Interviewer: The target is a pyridoxamine 5'-phosphate oxidase family protein from Ruminococcus sp. YH-rum2234.

Target sequence: MKEVYEFLKNCGTFYLATEENGQPHVRPFGAVCEFEGKLYIVTNNQKKVYRQMLKNGKVEICGMNNGKWIRVEGTVKEDLRREARVAMMENNTAALSSMYSVDDNLMTVLYFEGGTATIYSFTEEPKVIKM

Starting nanobody: QVQLVETGGGLVQTGGSLRLSCKASGRTDDIEAMGWFRQAPGKERDFVAKISIFKGSTTYADSVKGRFTISRDNASNMVYLLMNNLKPEDTAVYYCAALVVIRGPGLKASEYNYWGQGTQVTVSS

Structure prediction before any mutation:
């Protein structure tokens, strides 16, 4: 888990794929955290991506850094606990604090419940990480 | 996908006021913040002000605090910059920008994903 988190953090921007009525949708994301041994992402409850993930939690992330790339596939679920939102904010304070607060009824966090991460390069065998 | 159109620039005397407007259109539902930057000739685009779309939180460059006010009207997808007590050093092309990906505090032009064409503000002595 720490290796997956560090890879995504070092990408700066990664891309999250969701599905709606059979149609894939992809957009960039920029913040991650590790909390309770799980990978967390953040959005807000007014966005289409949030509604898409609540309706179908099967997603994939792709990120590229230094000639390597990661694919993270799995199922996401919303964590309604305040401490999960706090963990996200504390790990991303500079980026998030001027946009959200942990009690604003907007900020939402979701985590991967299981899943598989694969790190690829042009020079080494892919590394598979069970989440 | 997102289009930004600025209006309200012009010529004004020192001490005067202007209000810039920015209309966002297209796929605006993913915008996290709107900002204003300015560029004087031969200079980089400098941060002026930012407003978060969903929460309405504001941030200002030190050089404009107390003189400029950023505001929003979410129903019309409009963002405004009210500029009071203008000085010759405020002369620049002012750009509206939209931030979709939160990767930092939103104080650098490189963090913004969409840009308007700019509007000239000239403050005469």
């Amino acid at each position: 888990m720490k290796e997956v988190y560090e890879f995504l953090k070092n990408c700066g921007t990664f891309y999250l794929a969701t599905e709606e009525n059979g149609q894939p949708h992809v957009r960039p994301f920029g913040a991650v955290c590790e909390f309770e041994g799980k990978l967390y992402i953040v959005t807000n409850n007014q966005k289409k991506v949030y509604r898409q993930m609540l309706k179908n939690g099967k997603v994939e992330i792709c990120g590229m850094n230094n000639g390597k790339w990661i694919r993270v596939e799995g199922t996401v679920k919303e964590d309604l606990r305040r401490e999960a939102r706090v963990a996200m904010m504390e790990n991303n304070t500079a980026a998030l604090s001027s946009m959200y607060s942990v009690d604003d009824n907007l900020m939402t966090v979701l985590y991967f419940e299981g899943g598989t991460a694969t790190i690829y390069s042009f020079t080494e065998e892919p590394k598979v990480i069970k989440m | 996908q997102v289009q930004l159109v600025e209006t309200g620039g012009g010529l004004v005397q020192t001490g005067g006021s202007l209000r810039l407007s920015c209309k966002a259109s297209g796929r605006t539902d993913d915008i996290e913040a709107m900002g204003w930057f300015r560029q004087a000739p031969g200079k980089e685009r400098d941060f002026v002000a930012k407003i978060s779309i969903f929460k309405g939180s504001t941030t200002y460059a030190d050089s404009v605090k107390g003189r400029f006010t950023i505001s929003r009207d979410n129903a019309s997808n409009m963002v405004y910059l009210l500029m009071n007590n203008l000085k010759p050093e405020d002369t620049a092309v002012y750009y509206c920008a939209a931030l979709v990906v939160i990767r930092g505090p939103g104080l650098k032009a490189s963090e913004y994903n969409y840009w308007g064409q700019g509007t000239q503000v000239t403050v005469s002595s």

Designer: All structures and binding effects discussed here are computed, and none is measured.

Interviewer: The first step is Phe54Leu in the binder's CDR2, where the ring rests against target Asn44, Gln46 and Lys47. What happens?

Designer: Predicted binding is weaker. Leucine keeps Asn44 but trades the others for target Tyr100 and Leu106, apparently a poor exchange.

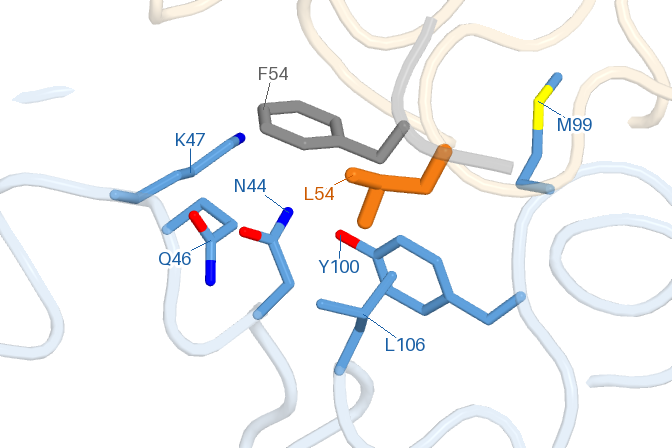
Phe54Leu, with the old side chain gray, the new one orange, and target residues including Asn44, Gln46 and Lys47 blue. Here and below, any dashes link polar atoms that lie close in one sampled model; only those that persist from model to model count as bonds in the text.

Interviewer: Binder Ser52 sits against target Met99. What about Ser52Thr?

Designer: Predicted binding is essentially unchanged, so the starting design remains the reference. Threonine still meets Met99, and its extra methyl seems tolerated.

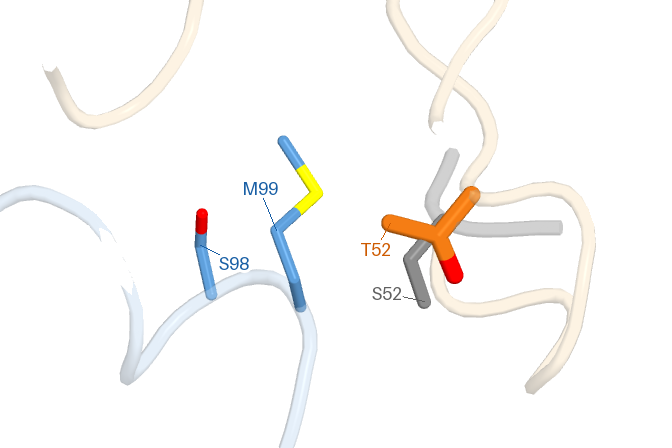
Ser52Thr beside target Ser98 and Met99.

Interviewer: And Thr59Gln, at a CDR2 position that only grazes target Ser98?

Designer: The modelled interface holds steady. Glutamine also just brushes Ser98, so this position is probably peripheral.

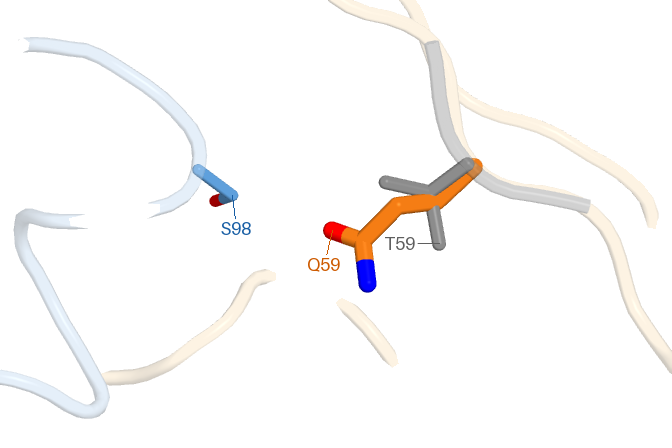
Thr59Gln with target Ser98.

Interviewer: Next come Asp29His in CDR1 and Arg103Ser in CDR3. The aspartate lightly contacts target Lys47 and Lys48, while the arginine hydrogen-bonds to target Thr13.

Designer: Together they make predicted binding weaker. Histidine skims Lys47, and serine loses the Thr13 bond, only brushing target Ala95. Neither substitution can be blamed alone.

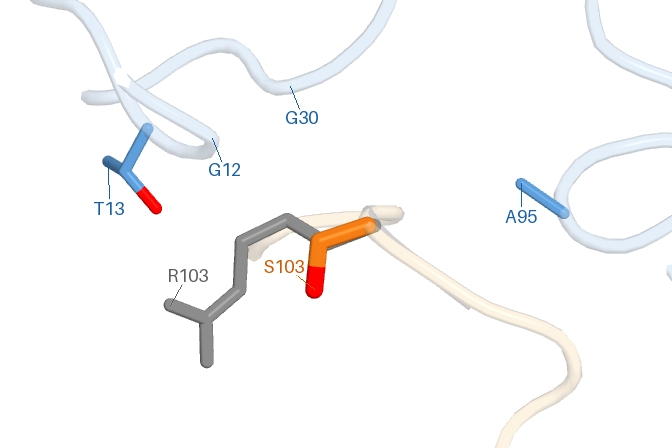
Arg103Ser near target Gly12, Thr13, Gly30 and Ala95.

Interviewer: In CDR1, Glu32 forms a salt bridge with target Lys47 and a hydrogen bond to target Tyr100. How does Glu32Gln fare?

Designer: The modelled interface deteriorates. Both interactions give way to faint contact. Glutamine is similar in size but neutral, which suggests that the charge matters.

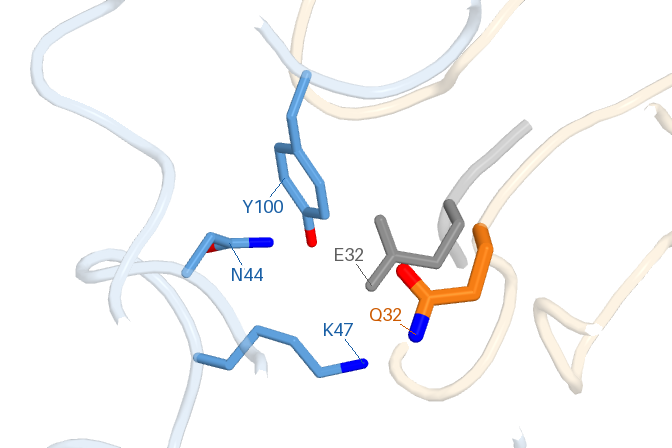
Glu32Gln with target Asn44, Lys47 and Tyr100.

Interviewer: Back at the binder serine beside target Met99, what does Ser52Trp do?

Designer: Predicted binding is far weaker. The nanobody cannot be placed reliably, so there are no new contacts to interpret. The bulky indole probably does not fit.

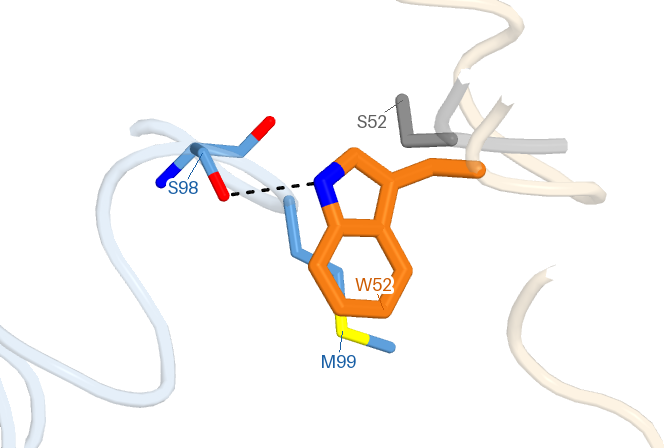
Ser52Trp with target Ser98 and Met99.

Interviewer: What if Arg103Val alone replaces the binder arginine bonded to target Thr13?

Designer: There is little change in predicted binding, and the reference stays. Valine makes only glancing contact with target Gly12, Thr13, Gly30 and Ala95, so the arginine's hydrogen bond appears dispensable.

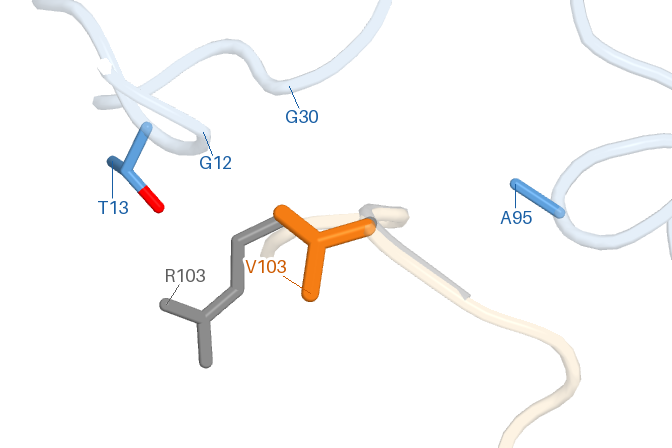
Arg103Val near target Gly12, Thr13, Gly30 and Ala95.

Interviewer: Ser52Ala removes the hydroxyl from the binder serine next to target Met99. What follows?

Designer: The modelled interface improves, and this becomes the reference. Alanine keeps the Met99 contact, while binder Ser57 gains a hydrogen bond to the backbone of target Ser98. A small nonpolar group plausibly suits the greasy methionine.

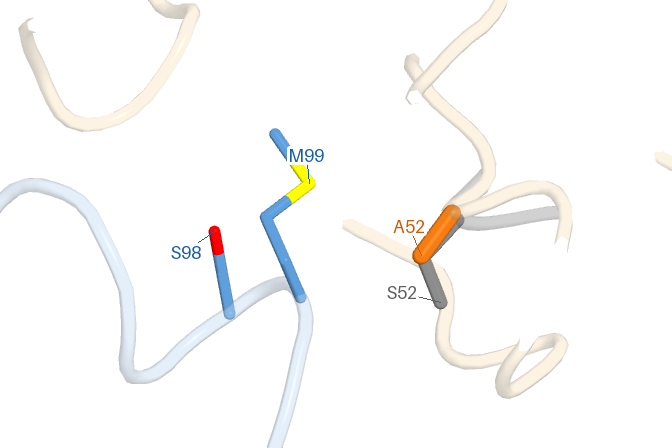
Ser52Ala beside target Ser98 and Met99.

Interviewer: With Ala52 in place, Phe54Leu again replaces the binder ring lying against target Asn44, Gln46 and Lys47. And now?

Designer: Predicted binding is much weaker. Leucine reaches Asn44 and Gln46 but loses Lys47. A branched side chain seems unable to cover this surface as a flat ring does.

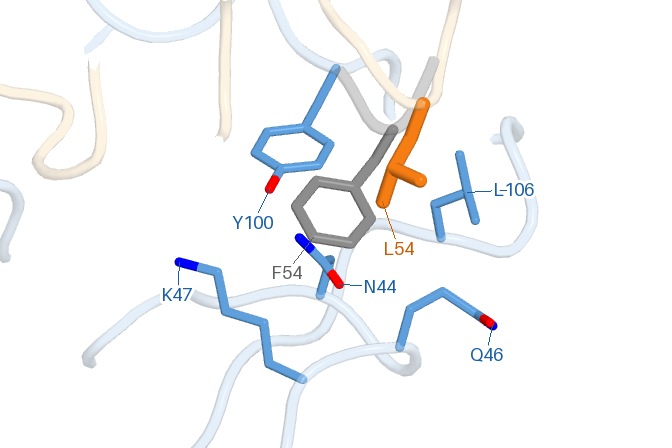
Phe54Leu with target Asn44, Gln46 and Lys47.

Interviewer: What about Glu32Val, at the binder glutamate that bonds to target Lys47 and Tyr100?

Designer: The modelled interface deteriorates sharply. Valine can form neither bond, and binder Phe54 also loses Lys47. As with glutamine, the missing carboxylate is the likely cause.

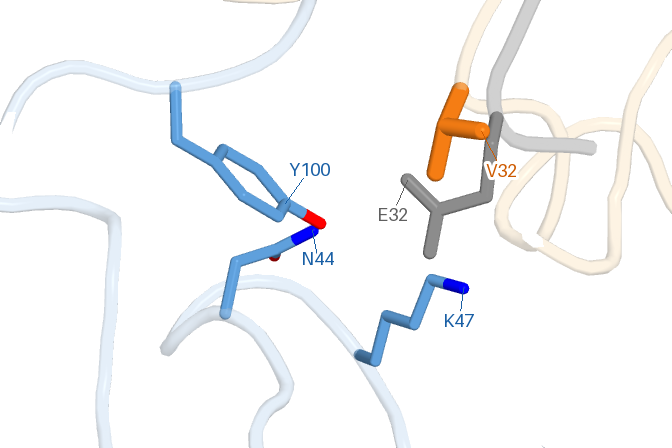
Glu32Val with target Asn44, Lys47 and Tyr100.

Interviewer: In CDR3, Val101 contacts target Thr13, Pro28 and Phe29. How does Val101Ala do?

Designer: Predicted binding is stronger, so it joins Ala52 in the reference. Alanine keeps Pro28 and Phe29, while binder Asp29, Asp30 and Glu32 gain contact with target Lys48, Arg27 and Lys47, respectively. Less bulk here may let CDR1 settle closer.

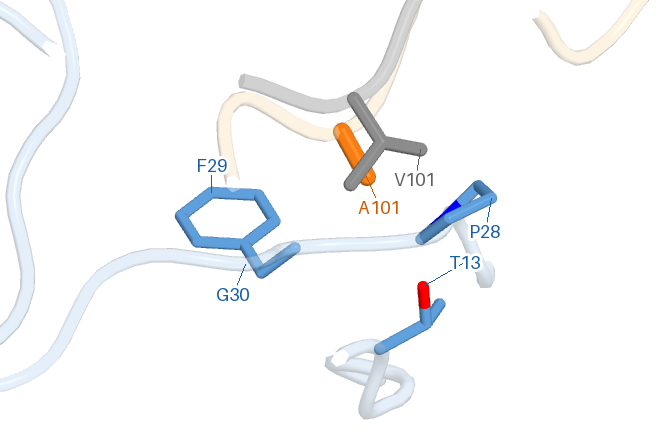
Val101Ala near target Thr13, Pro28 and Phe29.

Interviewer: Phe54Trp enlarges the binder ring facing target Asn44, Gln46 and Lys47. What is the effect?

Designer: Predicted binding stays about level, and the reference keeps phenylalanine. Tryptophan preserves those contacts and adds target Tyr100, though binder Lys55 loses its own contact there. Either aromatic ring seems to serve.

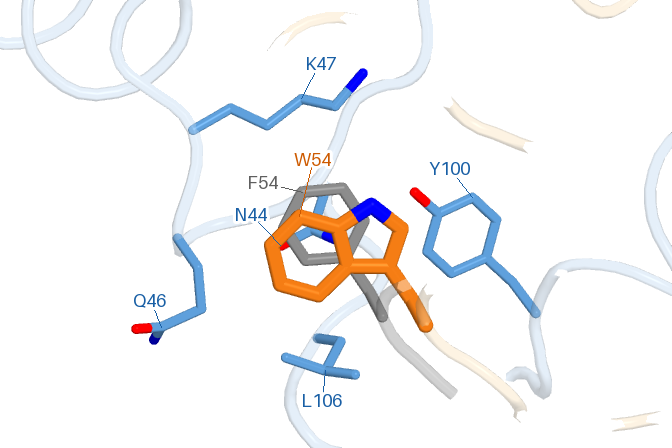
Phe54Trp with target Asn44, Gln46, Lys47 and Tyr100.

Interviewer: This step pairs Ala52Leu with Phe54Leu in the binder. The alanine touches target Met99, and the ring meets target Asn44, Gln46 and Lys47.

Designer: With this pair, the modelled interface deteriorates. Leu52 still meets Met99, but binder Ala33 and Lys55 no longer do, and Leu54 swaps Lys47 for target Leu106. Since Phe54Leu is unfavorable alone, the part played by Leu52 is unclear.

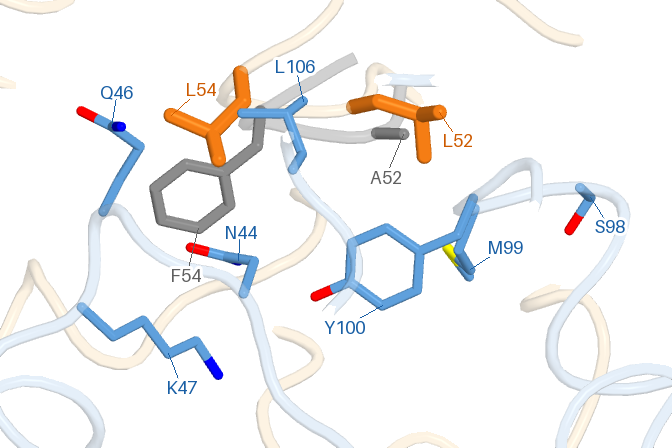
Ala52Leu and Phe54Leu with target Asn44, Gln46, Lys47 and Met99.

Interviewer: What about Ser57Ala with Ile102Leu? Binder Ser57 bonds to the backbone of target Ser98. Binder Ile102 shares a backbone hydrogen bond with target Ala31 and contacts target Ala95, Leu96, Met99 and Tyr100.

Designer: Predicted binding is stronger, and both enter the reference. Ala57 loses its hydrogen bond, while Leu102 keeps the backbone bond and nestles only against Leu96. Binder Lys55 shifts from target Met99 and Tyr100 to target Leu106 and a salt bridge with target Asp104. That bridge may outweigh the losses, but neither substitution can take the credit alone.

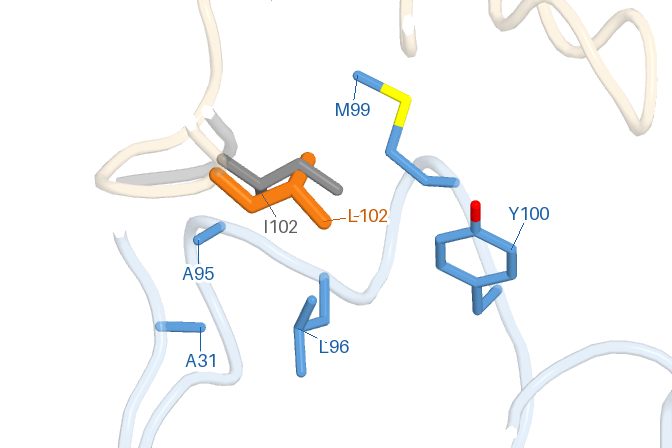
Ile102Leu among target Ala31, Ala95, Leu96, Met99 and Tyr100.

Interviewer: Ala101Ile and Pro105Val come together in CDR3. The alanine lies against target Pro28 and Phe29, and the proline against target Ala94.

Designer: They leave predicted binding far weaker. Val105 retains Ala94, while Ile101 trades Phe29 for target Thr13. Binder Asp29 loses target Lys48, and binder Asp30 loses its bonds to target Arg27 and Lys47. Bulk at 101 may push CDR1 away, though losing proline's rigidity could also contribute.

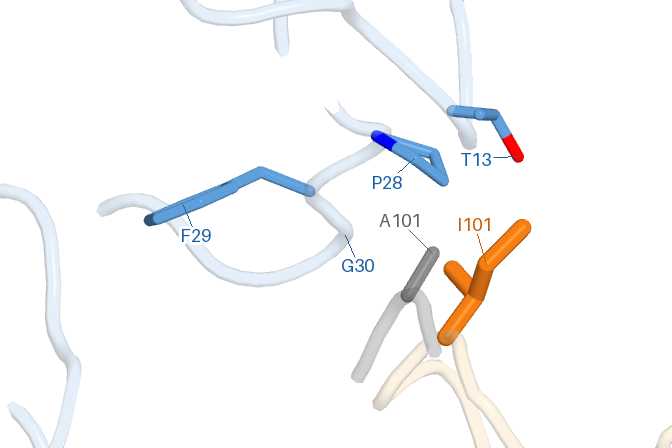
Ala101Ile near target Thr13, Pro28 and Phe29.

Interviewer: Binder Gly104 makes slight contact with target Ala94 and Ala95. What does Gly104Ser bring?

Designer: The modelled interface deteriorates. Serine has the same faint contacts, so they do not explain the result. The loop may need a backbone shape that glycine adopts more easily.

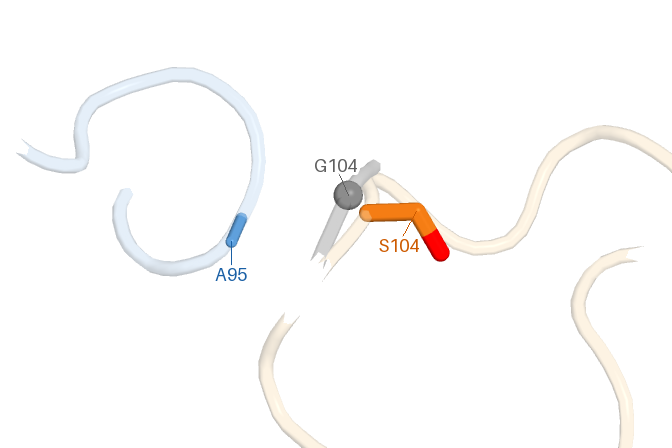
Gly104Ser beside target Ala95.

Interviewer: And Phe54Gly, removing the binder side chain that covers target Asn44, Gln46 and Lys47?

Designer: Predicted binding is weaker. Glycine scarcely reaches target Asn44 and Leu106, and binder Lys55 loses its salt bridge to target Asp104. The ring may help position its neighbor as well as cover the surface.

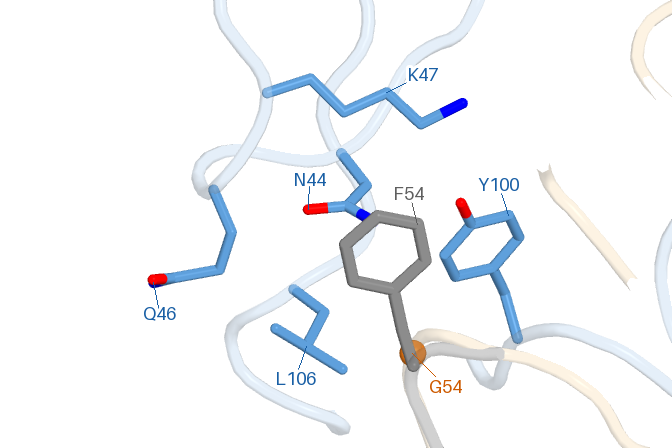
Phe54Gly with target Asn44, Gln46, Lys47 and Leu106.

Interviewer: Which design comes out best overall?

Designer: The one carrying Ser52Ala, Ser57Ala, Val101Ala and Ile102Leu, whose predicted binding is far stronger than the starting nanobody's.

Its sequence is: QVQLVETGGGLVQTGGSLRLSCKASGRTDDIEAMGWFRQAPGKERDFVAKIAIFKGATTYADSVKGRFTISRDNASNMVYLLMNNLKPEDTAVYYCAALVALRGPGLKASEYNYWGQGTQVTVSS

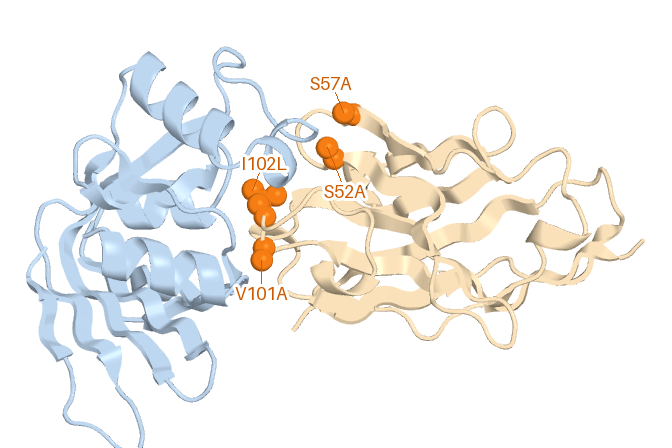
The final complex, with the target pale blue, the binder pale orange and the side chains that differ from the start as orange spheres.

Interviewer: So what does this target want from a binder?

Designer: The predictions favor glutamate at binder position 32, bonding to target Lys47 and Tyr100, and an aromatic ring at 54, spanning target Asn44, Gln46 and Lys47. They favor small side chains where space seems limited: alanine at 52 against target Met99, and at 101 against target Pro28 and Phe29. Binder Ala57 and Leu102 are favored as a pair, and glycine is preferred to serine at 104.

The final model also has salt bridges from binder Asp30 to target Arg27 and from binder Lys55 to target Asp104, though no step tests them directly. Binder positions 59 and 103 appear more forgiving. The predictions argue against neutralizing Glu32, removing the ring at 54, placing tryptophan at 52 and, less certainly, adding bulk at 101.